Designing a minibinder against an XRE family transcriptional regulator

Our target is an XRE family transcriptional regulator from Eubacteriales, or possibly one domain of it. The site is a stretch of loop, the helix that follows it, and an arginine from a more distant loop.

The target's sequence is: MGRRINEKNAKKHKVNICGEWIKYVRTGHYDKYHPKISQDTLIARLQTRGLMMKRSSLSRIETGCRALTDLEVVYFAEALRVPVTFLYEGTNKQMPKTEDLSSMVAERDEKELE

We start from this helical binder of 87 residues: SREDEPITFEEARELLERGLAEVRRRWPDMSPSEKAEYLRLGLAYLAKVREHVRGEELTYGDARKIIRFAVEDIEELLEARRRRRRQ

Computed backbone of the complex, before any changes:
């Protein structure tokens, strides 16, 4: 409840920055190895990893209307089989270098970006 | 090496079908809903193969990676569905 940003944020369009890249990957645009999958399939993968999610919540995440926690972003990256950094930096498929990010996501588990 | 050689659609389809058959063998008692998901994902990966053979020419290495992802995705989904049924 307290995470939901009210009417003032409607002028900003979005309350997350990862949702568009989640949808980009889910709809088969990431690379030749990642097919389009349904929202139900993505939800099932999240459940395998211990994150329960309703389809309506996933839809709102993908449109930028539901905030994401940093833990949720990790679940999405693993379920989609992409680096966490892509979900933050995926514009035009350009991959930023991890060292350039000062990487809030790359503690000692840089292997997650492989 | 062979990994860098181009693969035809027919060869890639055959490799994918072999990977899918191996899933079927390891999961012999799929329910109707599990079979539906297995087929849906298999067809999604086949569509990806067809798209990329037409547009970019896949190598054998590319095809093997696609097939590995397909098998992993399907088995993960089947595991998730069985966990939910036990709850």
């Amino acid at each position: 409840m307290g995470r939901r940003i009210n009417e003032k944020n409607a002028k900003k369009h979005k309350v997350n920055i990862c949702g568009e890249w989640i949808k980009y990957v889910r709809t088969g645009h990431y690379d030749k190895y990642h097919p389009k999958i349904s929202q139900d399939t993505l939800i099932a993968r999240l459940q395998t990893r211990g994150l329960m999610m309703k389809r309506s919540s996933l839809s709102r995440i993908e449109t930028g209307c539901r905030a994401l926690t940093d833990l949720e972003v990790v679940y999405f990256a693993e379920a989609l089989r992409v680096p966490v950094t892509f979900l933050y930096e995926g514009t035009n498929k350009q991959m930023p270098k991890t060292e350039d990010l000062s990487s809030m996501v790359a503690e000692r588990d840089e292997k997650e970006l492989e | 090496s062979r990994e860098d050689e181009p693969i035809t659609f027919e060869e890639a389809r055959e490799l994918l079908e072999r990977g899918l058959a191996e899933v079927r063998r390891r999961w012999p008692d799929m329910s109707p809903s599990e079979k539906a998901e297995y087929l849906r994902l298999g067809l999604a990966y086949l569509a990806k193969v067809r798209e990329h053979v037409r547009g970019e020419e896949l190598t054998y290495g590319d095809a093997r990676k696609i097939i590995r992802f397909a098998v992993e995705d399907i088995e993960e989904l089947l595991e998730a569905r069985r966990r939910r049924r036990r709850q």

Every structure and outcome here is computed, so treat effects on binding as a model's plausible guesses rather than measurements.

The binder presents its second and third helices. The second lies along the target's loop from Lys32 to Pro35. The third runs from the target's Tyr33 to the helical face bearing Ala44 and Thr48, meeting Arg45, Arg49 and Arg81 on the way. Each round edits the running best, initially the starting design, and is compared with it.

In round one, the binder takes Leu41 to Asp, Ala44 to Leu and Arg83 to Tyr, and comes out behind in the prediction. Leu41 only grazed the target's Ile37 and Thr41, Ala44 rested against the target's Pro35, and Arg83 had no regular partner. The variant cannot be placed with confidence. New charge at 41 or bulk at 44 could be responsible, but we cannot separate them.

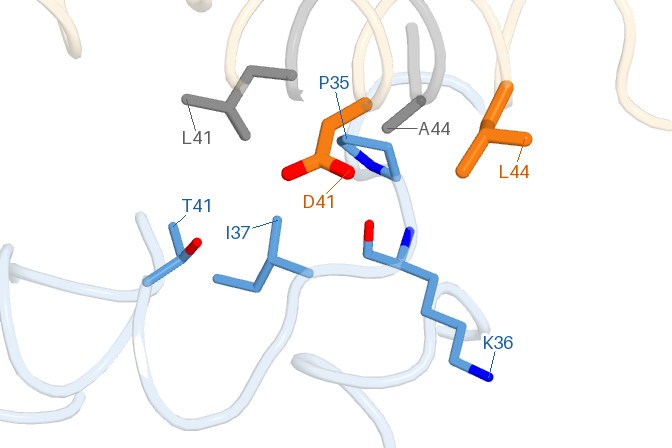
Ala44 to Leu and Leu41 to Asp, overlaid on the earlier pose, with old side chains gray, new ones orange, and the target's Pro35, Lys36, Ile37 and Thr41 blue. In every panel, a dashed line is a polar contact in that particular model; the discussion ignores those that don't recur across predictions.

Round two tries Asp73 to Ser, and the prediction puts it behind. This third-helix aspartate formed salt bridges with the target's Arg45 and Arg81. Serine is short and neutral, and no reliable pose emerges, which suggests that these arginines want a negative partner.

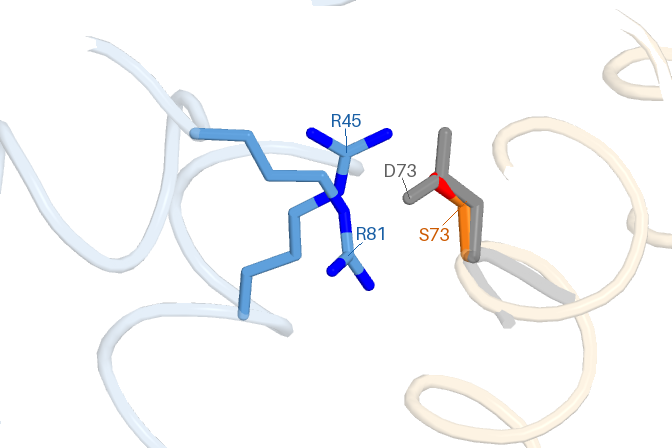
Asp73 to Ser, overlaid on the earlier pose beside the target's Arg45 and Arg81.

Ala44 to Phe, in round three, also comes out behind. The binder's small methyl group sat against the target's Pro35, and with a ring there the placement becomes uncertain. Taken with the earlier leucine, this hints at limited room between the second helix and the target's loop.

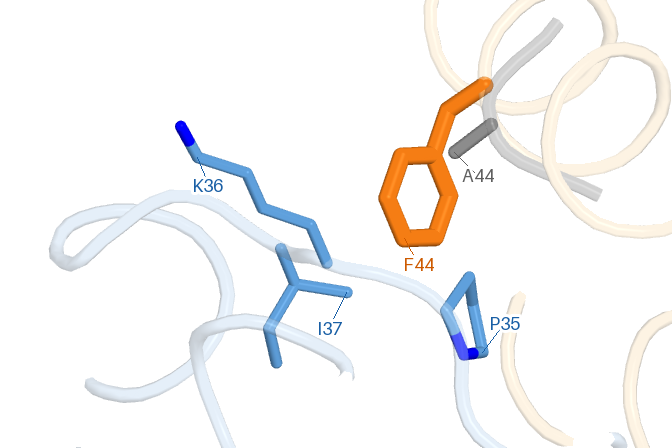
Ala44 to Phe, overlaid on the earlier pose near the target's Pro35, Lys36 and Ile37.

Round four pairs Asp73 to Ser with Arg83 to Ala and falls behind in the prediction. Again the partner of the target's Arg45 and Arg81 is gone, and the pose is unsettled. Trimming the unengaged Arg83 does not rescue the serine.

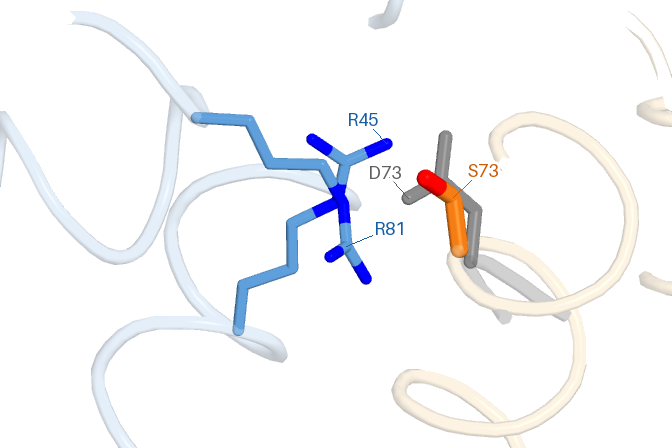
Asp73 to Ser, overlaid on the earlier pose with the target's Arg45 and Arg81.

Round five brings Lys65 to Met and Glu76 to Ala, and comes out far ahead in the prediction. Methionine keeps lysine's contact with the target's Tyr33, offering the ring an uncharged side chain. Position 76 gives up salt bridges with the target's Arg49 and Arg81 and instead nestles against the target's Ala44. Elsewhere, the binder's Tyr45 gains a hydrogen bond to the target's Arg45, and Asp73 now touches the target's Thr41. Perhaps a closer nonpolar fit outweighs the lost charge pairs, though neither edit can claim the credit alone. Both carry forward in the new running best.

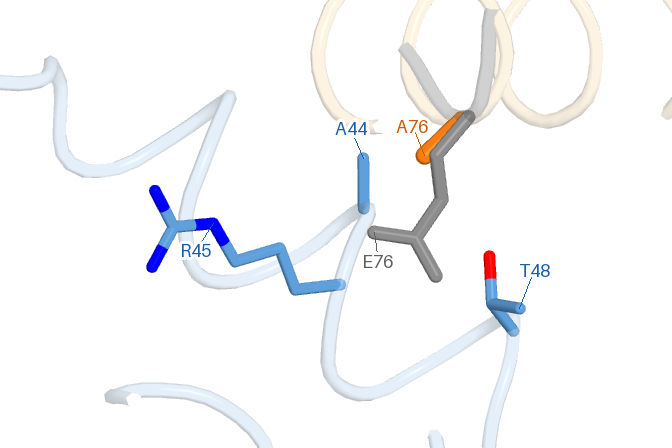
Glu76 to Ala, with the old binder overlaid on the new pose, near the target's Ala44, Arg45 and Thr48.

For round six, we have Met65 to Ile, Leu77 to Gln and Ala80 to Thr, which together land far behind. Met65 met the target's Tyr33, Leu77 covered the target's Asp40, Thr41 and Ala44, and Ala80 also touched that alanine. No trustworthy pose remains. Putting polar groups against a small nonpolar patch is one plausible cost.

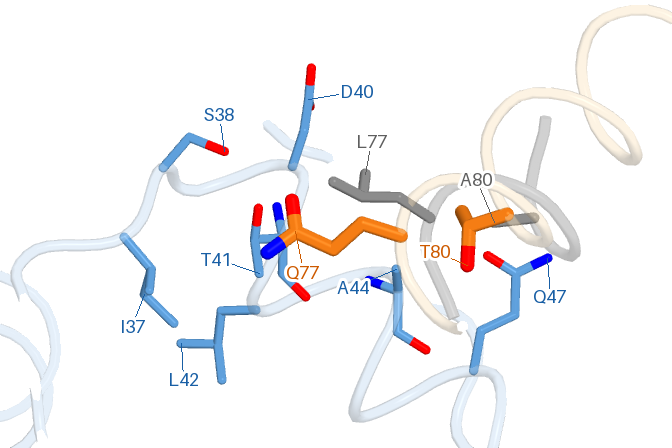
Leu77 to Gln and Ala80 to Thr, overlaid on the earlier pose near the target's Asp40, Thr41, Ala44 and Gln47.

Round seven combines Met65 to Phe, Leu77 to Pro and Arg84 to Gln, and the prediction leaves it far behind. The edits disturb the contacts with the target's Tyr33 and Ala44, plus Arg84's faint brush with the target's Ile43 and Gln47. The binder has no convincing placement. Proline is a natural suspect, since it removes leucine's bulk and interrupts a helix's backbone hydrogen bonds.

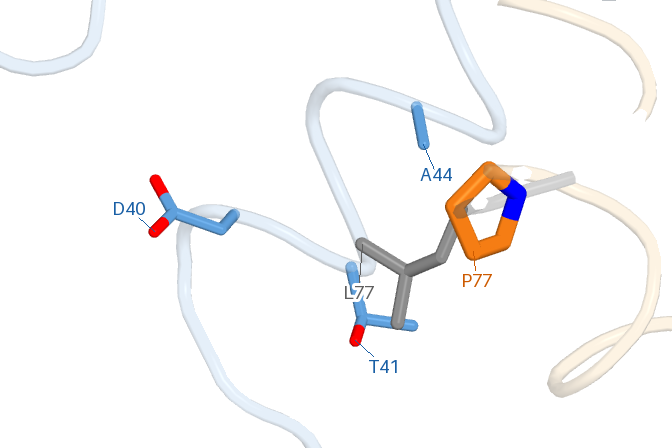
Leu77 to Pro, shown with the target's Asp40, Thr41 and Ala44.

The lone edit in round eight is Leu58 to Ile, and it comes out far behind. This binder loop residue only skimmed the target's Lys32, yet the pose becomes unreliable. So slight a contact does not explain the result, although branching closer to the backbone might alter the loop.

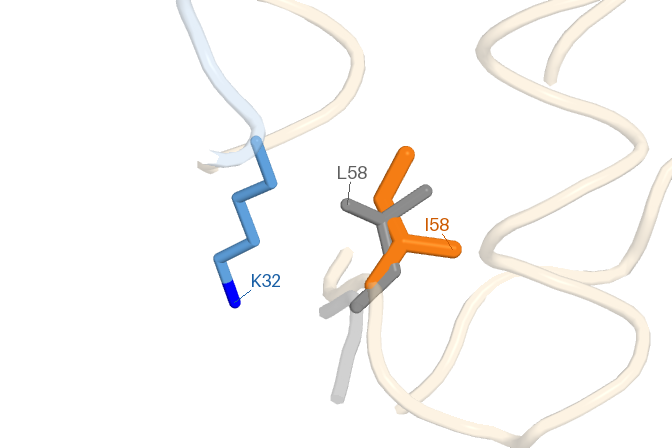
Leu58 to Ile beside the target's Lys32.

With Ser33 to Glu and Val49 to Leu, round nine finishes far behind in the prediction. Both positions lie in the binder's second helix, and neither held a consistent contact with the target. The variant cannot be placed reliably, and the contacts offer no reason why.

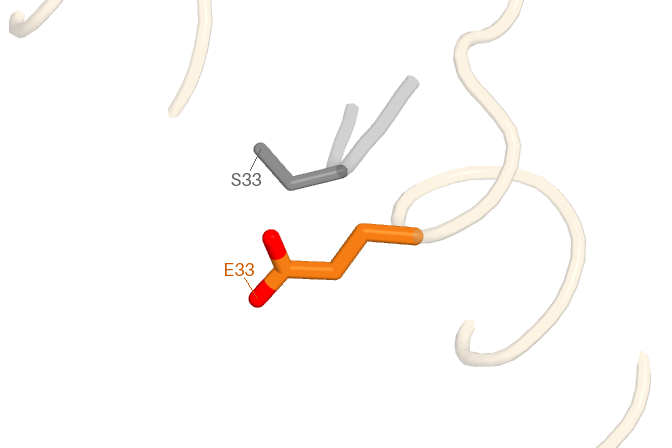
Ser33 to Glu, with no target residue close enough to be drawn.

Round ten makes Tyr45 to Leu, Glu72 to Asp and Asp73 to Asn, and it too ends far behind. The binder's Tyr45 leaned on the target's Pro35 and hydrogen bonded to Arg45 and Arg81. Glu72 paired with that same Arg81, and Asp73 with both arginines. Removing a hydroxyl, shortening one acid and neutralizing the other probably undermines this polar network, and no dependable pose is found.

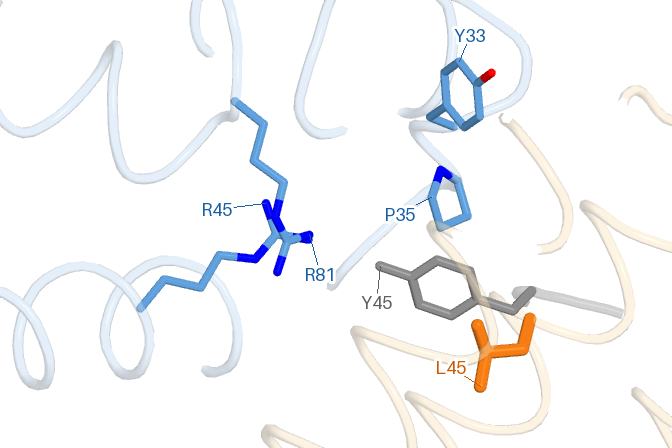
Tyr45 to Leu, overlaid on the earlier pose among the target's Tyr33, Pro35, Arg45 and Arg81.

In round eleven, Val49 to Leu, Glu51 to Arg and Met65 to Ile come out ahead in the prediction. Isoleucine keeps the nonpolar contact with the target's Tyr33, while positions 49 and 51 have no lasting target contact before or after. Around them, the second helix changes its hold. Lys48 gains a hydrogen bond to the backbone of the target's Lys36, and His52 bonds to the backbone of the target's Lys32 and touches Pro35. The binder's Tyr45 lets go of the target's Pro35, Arg45 and Arg81.

All three edits enter the running best. Leu49 and Ile65 each appeared earlier in a losing combination, so a group's result is no verdict on each member.

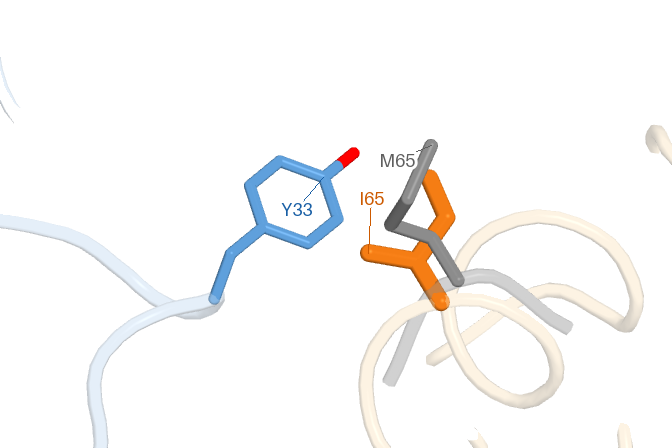
Met65 to Ile next to the target's Tyr33.

Round twelve changes Phe69 to Trp, which the prediction places far behind. This third-helix phenylalanine lay against the target's Arg81. Tryptophan keeps that contact and reaches the target's Tyr33 and His34, while Asp73 regains a salt bridge to Arg81. The contacts do not explain the loss, and they warn us that touching more of the target need not improve a design.

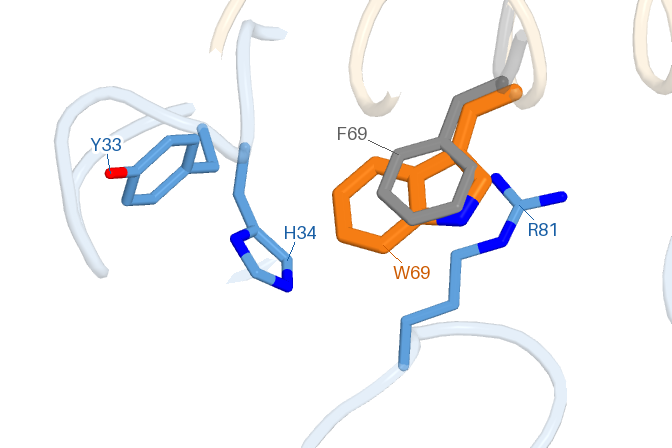
Phe69 to Trp with the target's Tyr33, His34 and Arg81.

Next, in round thirteen, Leu77 to Met comes out far behind. Leucine sat against the target's Ala44, and with methionine the pose is in doubt. Both are nonpolar, so the site may prefer leucine's compact, branched shape to a flexible chain.

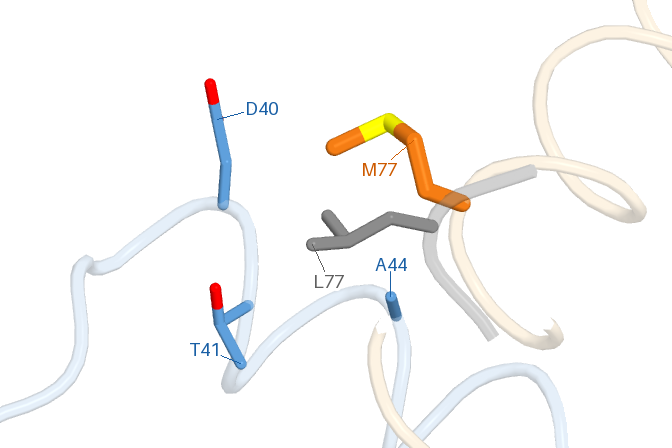
Leu77 to Met, overlaid on the earlier pose near the target's Asp40, Thr41 and Ala44.

Lys48 to Ala and Leu77 to Gly make up round fourteen, and the design drops far behind. Alanine cannot make lysine's hydrogen bond to the backbone of the target's Lys36, and glycine has no side chain to cover the target's Ala44. With a contact removed from each binding helix, it is perhaps unsurprising that no firm pose appears.

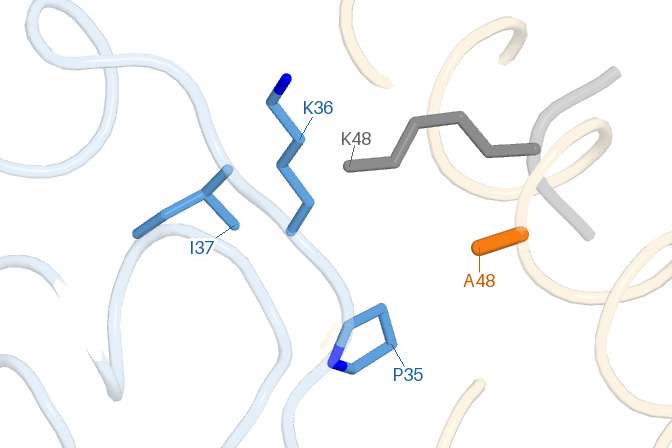
Lys48 to Ala near the target's Pro35, Lys36 and Ile37.

Round fifteen joins Phe69 to Trp with Leu77 to Tyr, and trails far behind in the prediction. Tryptophan again meets the target's Tyr33, His34 and Arg81, but tyrosine only grazes the target's Asp40, Thr41 and Ala44. The binder's Glu37 gains a hydrogen bond to the target's Thr41, and Tyr45 returns to the target's Pro35 and Arg45. Meanwhile Lys48 loses its backbone bond, His52 leaves Pro35, and Arg83 loses a contact it had acquired with the target's Met52. The larger rings may be shifting the binder.

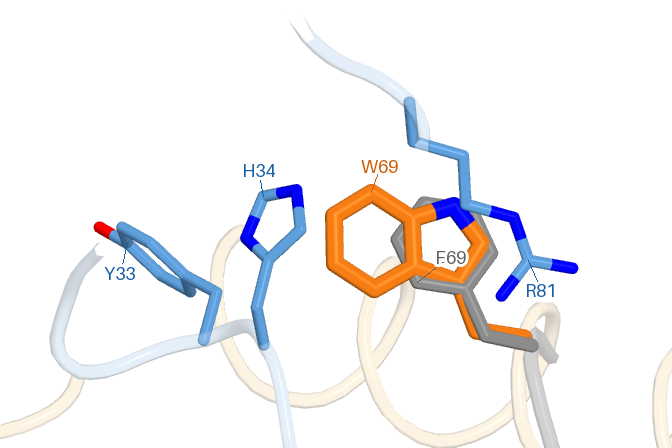
Phe69 to Trp alongside the target's Tyr33, His34 and Arg81.

In round sixteen, the edits are Leu58 to Ala and Arg83 to Met, and they come out far behind. Position 58 loses its light touch on the target's Lys32, and position 83 its contact with the target's Met52. Phe69 picks up the target's Tyr33 and Asp73 pairs with Arg81, but His52 loses its hold on the target's Lys32 backbone and Pro35. Edits at the margins seem able to unsettle the grip on the loop.

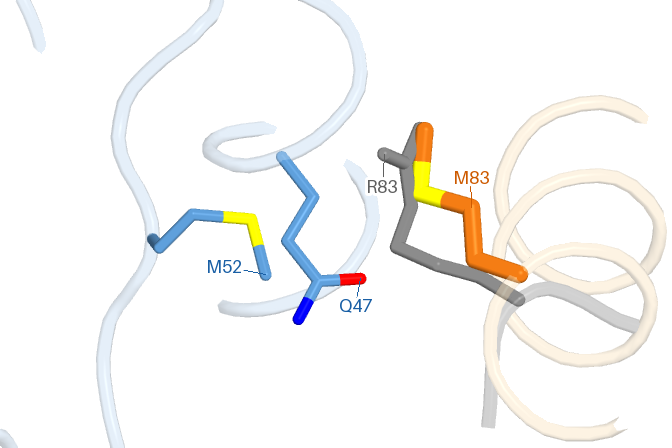
Arg83 to Met near the target's Gln47 and Met52.

Round seventeen tests Leu49 to Ala with Phe69 to Ala, and the prediction has it far behind. Ala49 newly touches the target's Lys32, while Ala69 hardly reaches the target's Arg81. His52 moves its backbone bond from the target's Lys32 to Gly28, Lys48 loses its bond to Lys36, and Arg83 leaves the target's Met52. Removing this much bulk plausibly reseats the binder. Alongside the tryptophan results, it suggests phenylalanine is a suitable size at 69.

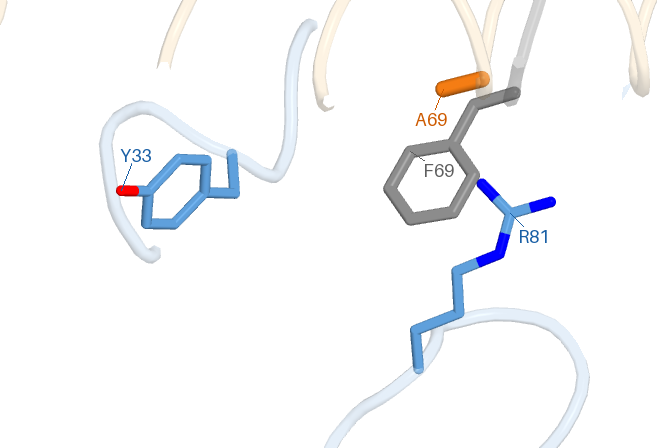
Phe69 to Ala with the target's Tyr33 and Arg81.

Asp62 to Leu and Asp73 to Phe put round eighteen far behind. Asp62 formed a salt bridge with the target's Lys32 and a hydrogen bond with Tyr33, while Asp73 touched the target's Thr41 and paired with Arg45. Nonpolar side chains can replace neither the charge pairs nor the hydrogen bond, which likely accounts for the lack of a credible pose.

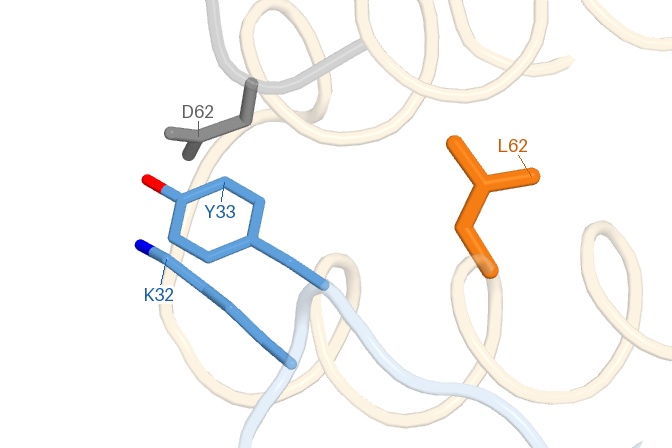
Asp62 to Leu, overlaid on the earlier pose beside the target's Lys32 and Tyr33.

Round nineteen makes the single edit Glu79 to Ala, and comes out ahead in the prediction. Neither side chain at this third-helix position keeps a contact with the target, so the contacts leave the gain unexplained. Alanine favors helices and may steady this one. The edit is kept.

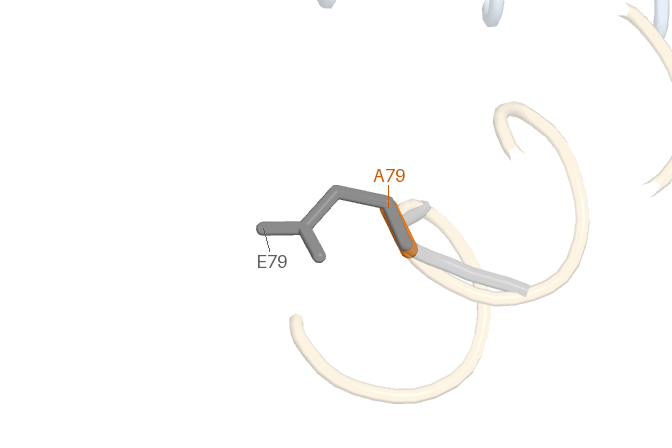
Glu79 to Ala, with the old binder overlaid on the new pose and no target residue close enough to be drawn.

That gives us the overall best, far ahead of the start in the prediction and with a confidently modelled interface. It carries Val49 to Leu, Glu51 to Arg, Lys65 to Ile, Glu76 to Ala and Glu79 to Ala.

Its sequence is: SREDEPITFEEARELLERGLAEVRRRWPDMSPSEKAEYLRLGLAYLAKLRRHVRGEELTYGDARIIIRFAVEDIEALLAARRRRRRQ

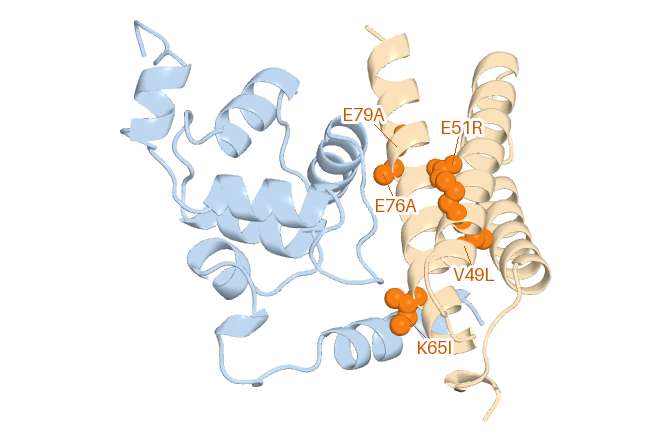
The final complex, with the target pale blue, the binder pale orange, and side chains that differ from the start as orange spheres.

So what does this target want? Along its loop, the predictions favor hydrogen bond donors, with the binder's Lys48 and His52 reaching the backbone of the target's Lys36 and Lys32. They favor nonpolar side chains around the target's Tyr33, supplied by Ile65 and Ile66, and a phenylalanine at 69 against the target's Arg81. Acids face the positive charges: the binder's Asp62, Glu72 and Asp73 pair with the target's Lys32, Arg81 and Arg45, respectively. Against the target's Ala44, the favored pairing is a small alanine at 76 and leucine at 77.

Away from direct contact, the predictions favor keeping the binder's Leu58 and placing alanine at 79. They argue against bulk at binder position 44, removing the charge at 73, enlarging or shrinking Phe69, and replacing Leu77, even with another nonpolar residue. Throughout, they appear to favor a close, chemically matched fit over simply adding contacts.